Point mutants of an antibody Fv designed against a helix-turn-helix protein

The target was a helix-turn-helix protein from Paenibacillaceae: MKSWSEKKKELKSIDPKRMNELEAVAQLVNAIHQRRVELGWTQKELAVKVGLHQESIARIENGGSIPRLDTVFKLALALGMKLSLHGMEEAASASVG

The starting Fv, numbered sequentially along each chain, was: VH: QVQLVQSGAEVKKPGASVKVSCKAFGYTFTNYYIHWVRQAPGQGLEWVGNINISNGNTNYAQKFQGRVTMTRDTSISTAYMELSRLRSDDTAVYYCARYDIDDEGKEIWGQGTMVTVSS VL: DIQMTQSPSSVSASVGDRVTIACRASESIYIILNWYQQRPGKAPQLLINAADFLQSGVPSRFSGSGSGTDFTLTINSLQPEDFATYYCQQLVRYPSTFGGGTKLEIK

All structures and binding effects were model predictions, and experiments might show otherwise.

The first mutant was H:Y99I/L:D52E (H: and L: mark the heavy and light chains; target residues have no prefix). In the starting design, the initial reference, H:Y99 of CDR-H3 rested on loop residue G40, and L:D52 of CDR-L2 formed a salt bridge with K49. The pair was predicted to be strongly affinity-reducing. No reliable complex was obtained, so the loss could not be traced to either mutation.

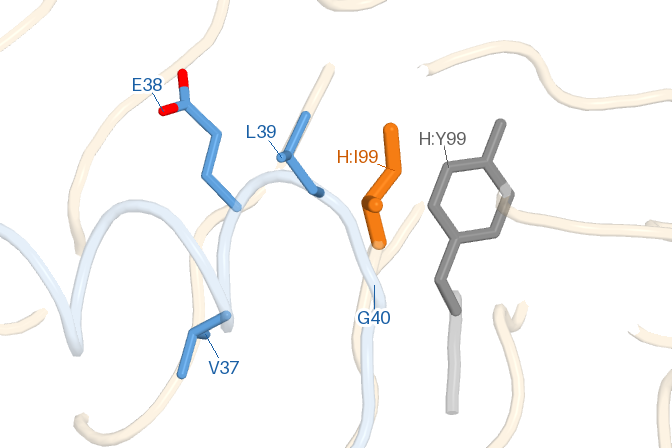
H:Y99I is shown near V37, E38, L39 and G40, with the old side chain gray, the new one orange and target residues blue. In every panel, a dashed line is a polar contact in that particular model; only those that persist from model to model count as bonds in the text.

H:I101Y replaced a CDR-H3 isoleucine that lay against V37 and G40. Modelling suggested essentially unchanged binding, and the reference was retained. The tyrosine kept both contacts and added a backbone hydrogen bond with R36, so the ring apparently fitted without offering much advantage.

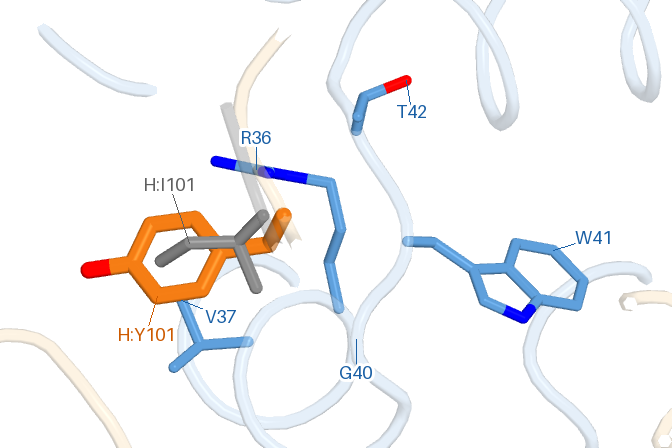
H:I101Y is shown with R36, V37, G40, W41 and T42.

L:A50G/L:V92T altered two residues that made backbone hydrogen bonds, L:A50 of CDR-L2 with K49 and L:V92 of CDR-L3 with R35. The alanine also touched W41. The mutations moved predicted binding little either way and were not kept. Both bonds survived, as backbone bonds often do after substitution. The W41 contact disappeared, perhaps offsetting new hydrogen bonds from H:H35 and H:N50 to E38 and from L:L91 to R35.

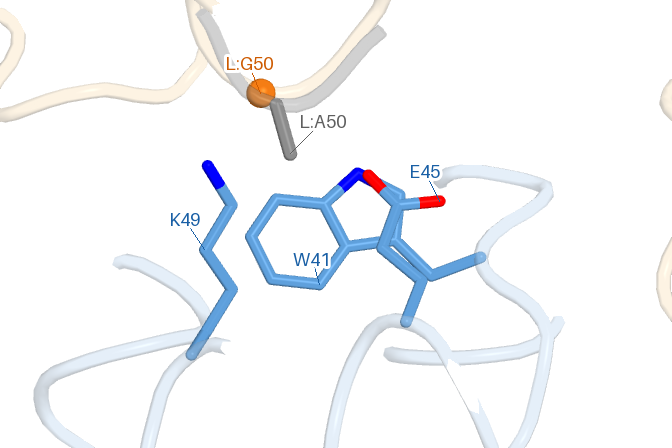
L:A50G is shown with W41, E45 and K49.

L:Y94H changed a CDR-L3 tyrosine that leaned on helix residue E38 and hydrogen-bonded to it. The computed binding outlook was positive, and this mutant became the reference. Histidine kept the hydrogen bond without the packing. In addition, H:H35 bonded to the E38 backbone, H:N50 bonded to E38, and L:L91 made a backbone bond with R35. The smaller ring may have suited this polar cluster, although the same added bonds had brought no net gain in the preceding mutant.

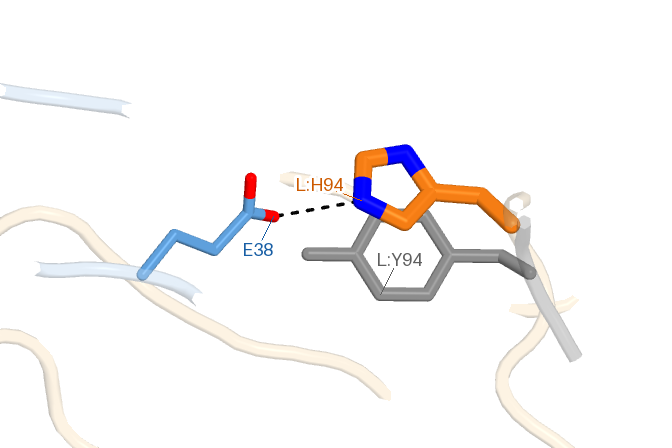
L:Y94H is shown beside E38.

H:Y32Q/L:D52Y replaced a CDR-H1 tyrosine that only grazed V37, together with the aspartate paired with K49. This mutant was expected to bind far less avidly than the reference. It could not be placed on the target with confidence. Exchanging a carboxylate for a bulky neutral ring beside the lysine was a plausible cause, but H:Y32Q may also have contributed.

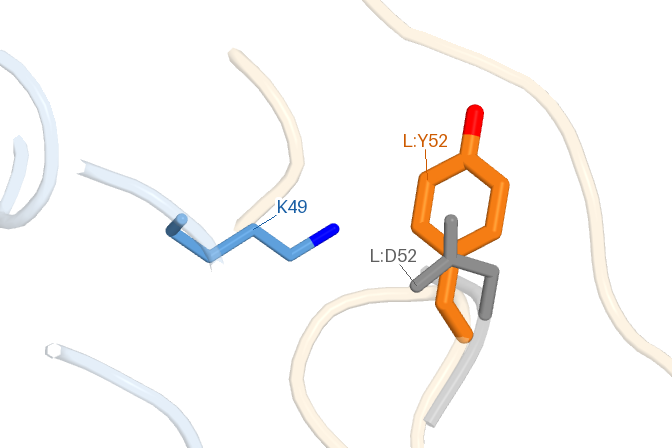
L:D52Y is shown beside K49, overlaid on the reference pose.

In H:Y33F/H:Y99K, the original CDR-H1 tyrosine had contacted V37 and E38, and the CDR-H3 tyrosine G40. The prediction classed the pair as affinity-enhancing, and both mutations entered the reference. The new side chains preserved those contacts. Elsewhere, H:N31 gained a hydrogen bond to target H33, while H:D103 lost its bond to T42 and its contact with K44. These exchanges did not clearly explain the gain, and neither mutation was tested alone.

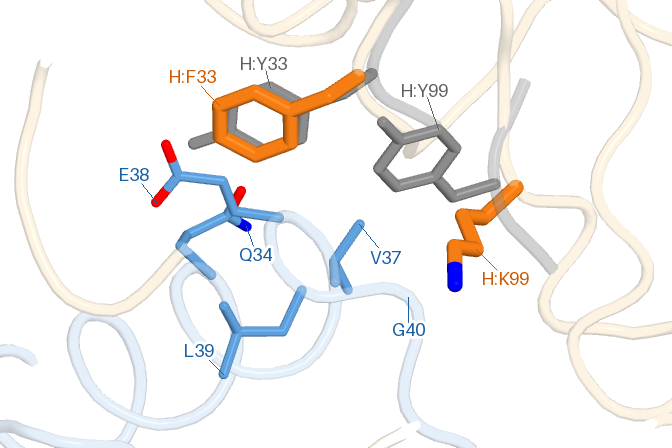
H:Y33F/H:Y99K is shown with Q34, V37, E38, L39 and G40.

H:N31T/H:F33M changed the CDR-H1 asparagine bonded to target H33 and the ring covering V37 and E38. The calculation suggested poorer binding, so the reference stood. Threonine made no stable contact, methionine reached only V37, and the bonds from H:H35 and H:N50 to E38 were lost. L:Y30 also shifted from A78 to G80. An aromatic ring may have helped seat E38 among its partners, though the asparagine's lost bond could also have mattered.

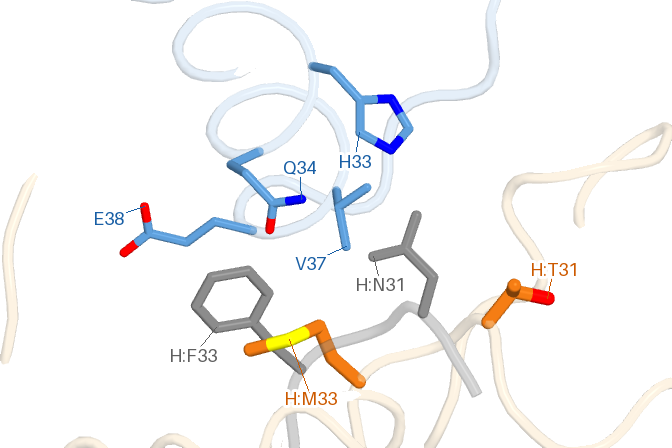
H:N31T/H:F33M is shown with target H33, Q34, V37 and E38.

L:F53L/L:H94N replaced a CDR-L2 phenylalanine lying across E45, V48 and K49, and the histidine bonded to E38. Overall, predicted binding stayed level, and the pair was not adopted. Leucine still met E45 and K49 but not V48, asparagine scarcely reached E38, and L:I31 lost contact with W41. A smaller hydrophobic residue thus seemed adequate on this helix, and the histidine's bond appeared dispensable.

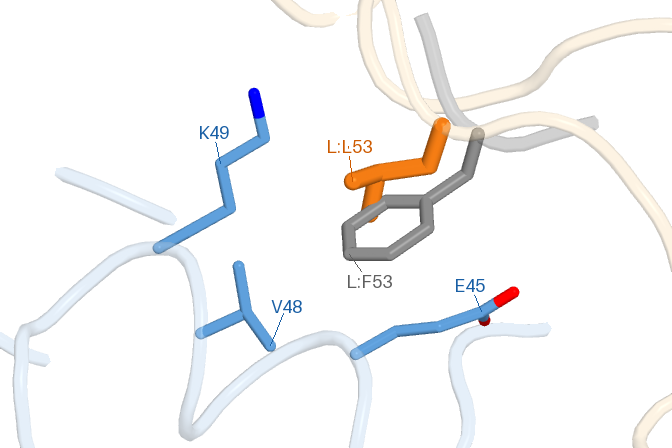
L:F53L is shown with E45, V48 and K49.

H:I101M exchanged the isoleucine on V37 and G40 for a flexible, unbranched side chain. The modelled outlook was neutral, leaving the reference unchanged. Methionine only brushed R36, W41 and T42, which implied that the isoleucine's packing had contributed little.

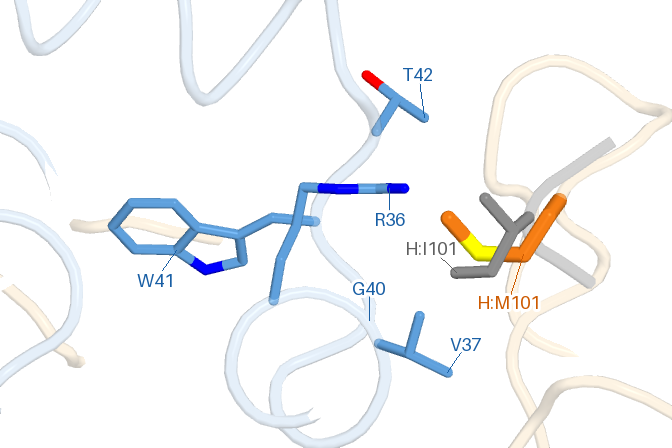
H:I101M is shown with R36, V37, G40, W41 and T42.

H:I101E/L:I31D put acids in place of that same isoleucine and of a CDR-L1 isoleucine that had contacted K49 and, in the starting design, W41. The mutant was expected to bind more avidly than the reference and replaced it. H:E101 hydrogen-bonded to target H33 as H:N31 lost its own bond there, and L:D31 formed a salt bridge with K49 while still lying against it. L:Y30 moved from A78 to G80. Better polar and charge complementarity probably accounted for the gain, but each mutation's share was unresolved.

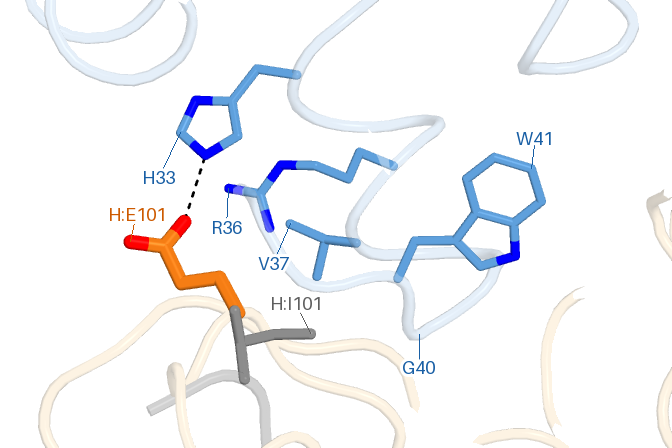
H:I101E is shown with target H33, R36, V37, G40 and W41.

H:K99E/H:E101W altered the CDR-H3 lysine, by then resting on L39 and G40, and the glutamate bonded to target H33. The pair was computed to be strongly affinity-reducing and was discarded. No dependable binding mode emerged. Charge reversal near E38, or the bulk of tryptophan, might have disturbed the fit of the loop.

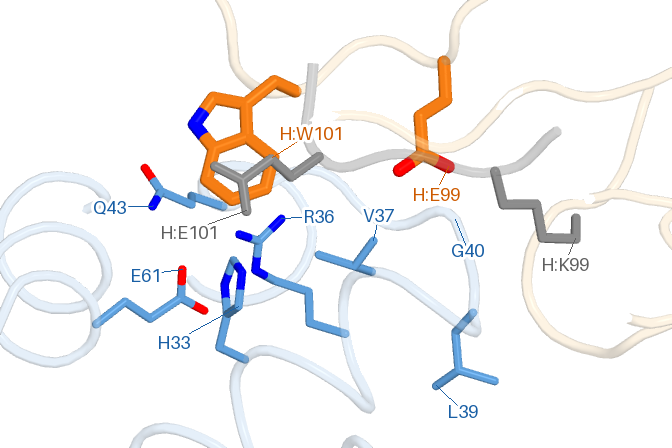
H:K99E/H:E101W is shown with target H33, R36, V37, L39, G40, Q43 and E61.

H:N31R/L:F53S replaced an asparagine now only marginally in contact with target H33, Q34 and V37, and the phenylalanine on E45, V48 and K49. Modelling suggested much poorer binding, and the reference was retained. The bound orientation was uncertain. Serine would provide little of the nonpolar surface that leucine had preserved, although the arginine could not be excluded as a cause.

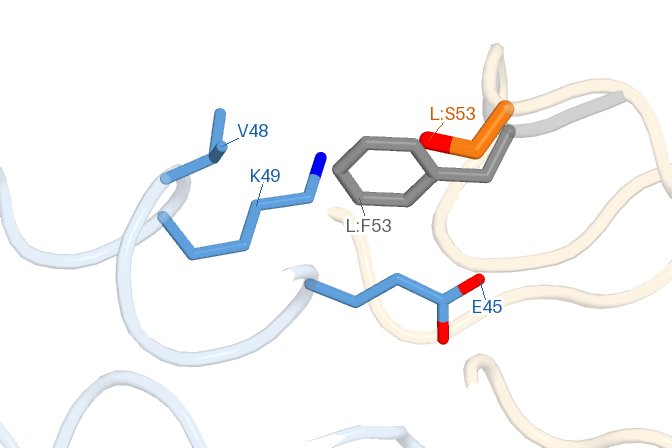
L:F53S is shown with E45, V48 and K49, overlaid on the reference pose.

H:N52T/L:A50E changed a CDR-H2 asparagine hydrogen-bonded to Q34 and the alanine adjoining W41 and K49. Together they pushed predicted binding sharply downward and were not kept. Without a trustworthy complex, two explanations remained open: loss of the Q34 bond, and a charged group forced against the W41 ring.

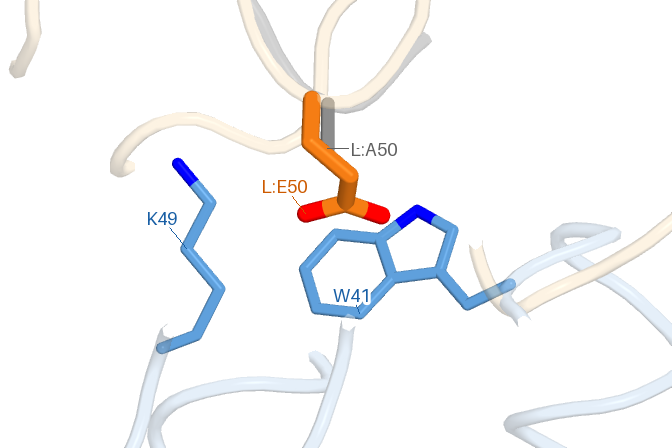
L:A50E is shown with W41 and K49, overlaid on the reference pose.

L:F53Q substituted a polar amide for the ring spanning E45, V48 and K49. The predicted outlook was strongly negative, and the reference stood. No well-defined complex was found. Because this mutation was made alone, it supported the inference from leucine and serine that the position needed a hydrophobic side chain, presumably to cover the nonpolar parts of these helix residues.

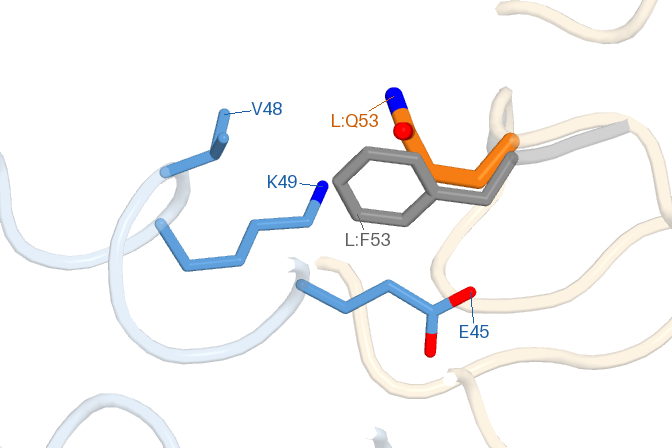
L:F53Q is shown with E45, V48 and K49, overlaid on the reference pose.

L:D31E/L:D52E lengthened both acids that formed salt bridges with K49. This mutant was expected to bind about as avidly as the reference and was not adopted. Both bridges persisted, suggesting that charge mattered more than reach beside the flexible lysine. It also pointed to H:Y99I as the likelier liability in the first mutant, although the backgrounds differed.

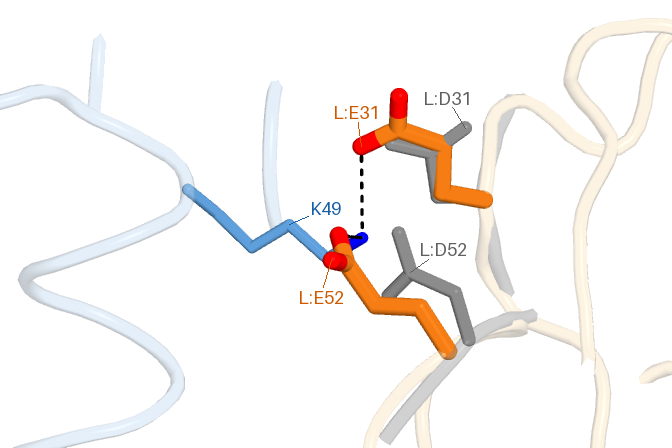
L:D31E/L:D52E is shown beside K49.

L:A50W placed a large ring where alanine had touched W41 and made a backbone bond with K49. The prediction classed it as affinity-reducing, and it was not kept. Tryptophan retained the bond and contacted W41, E45, L46, K49 and A78. However, L:Y30 left G80, L:I32 left L39, and L:N49 lost its hydrogen bond to the G40 backbone. The added bulk probably displaced its neighbours, costing more than its own contacts supplied.

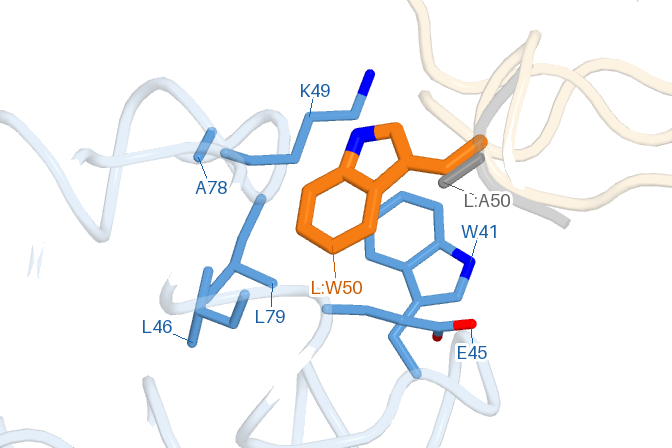
L:A50W is shown with W41, E45, L46, K49, A78 and L79.

The best design overall carried H:Y33F/H:Y99K/H:I101E/L:I31D/L:Y94H. It had a confidently modelled interface and was predicted to bind far better than the starting Fv. Its sequence was: VH: QVQLVQSGAEVKKPGASVKVSCKAFGYTFTNYFIHWVRQAPGQGLEWVGNINISNGNTNYAQKFQGRVTMTRDTSISTAYMELSRLRSDDTAVYYCARKDEDDEGKEIWGQGTMVTVSS VL: DIQMTQSPSSVSASVGDRVTIACRASESIYDILNWYQQRPGKAPQLLINAADFLQSGVPSRFSGSGSGTDFTLTINSLQPEDFATYYCQQLVRHPSTFGGGTKLEIK

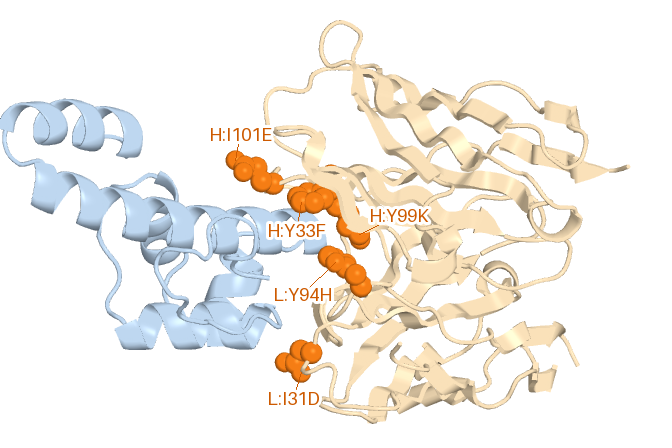
The final complex is shown with the target pale blue, the binder pale orange and side chains differing from the start as orange spheres.

Taken together, the predictions favored a binder that gripped two target helices and the loop between them. Along the helix bearing E38, they favored an aromatic residue over V37 and E38 (H:F33), surrounded by hydrogen-bonding partners: H:E101 for target H33, H:N52 for Q34, and H:H35, H:N50 and a compact polar residue such as L:H94 for E38. L:L91 and L:V92 added backbone bonds with R35. Around the loop, H:K99 and L:I32 covered L39 to W41, while framework residue L:N49 bonded to G40 and E45.

At the helix bearing K49, the predictions favored acids of either length at L:31 and L:52, a hydrophobic side chain at L:53 and a small one at L:50. The clearest things to avoid were a polar residue at L:53 and bulk at L:50. On the weaker evidence of paired mutations, the predictions also disfavored isoleucine or glutamate at H:99, methionine at H:33, glutamate at L:50 and loss of the acid at L:52.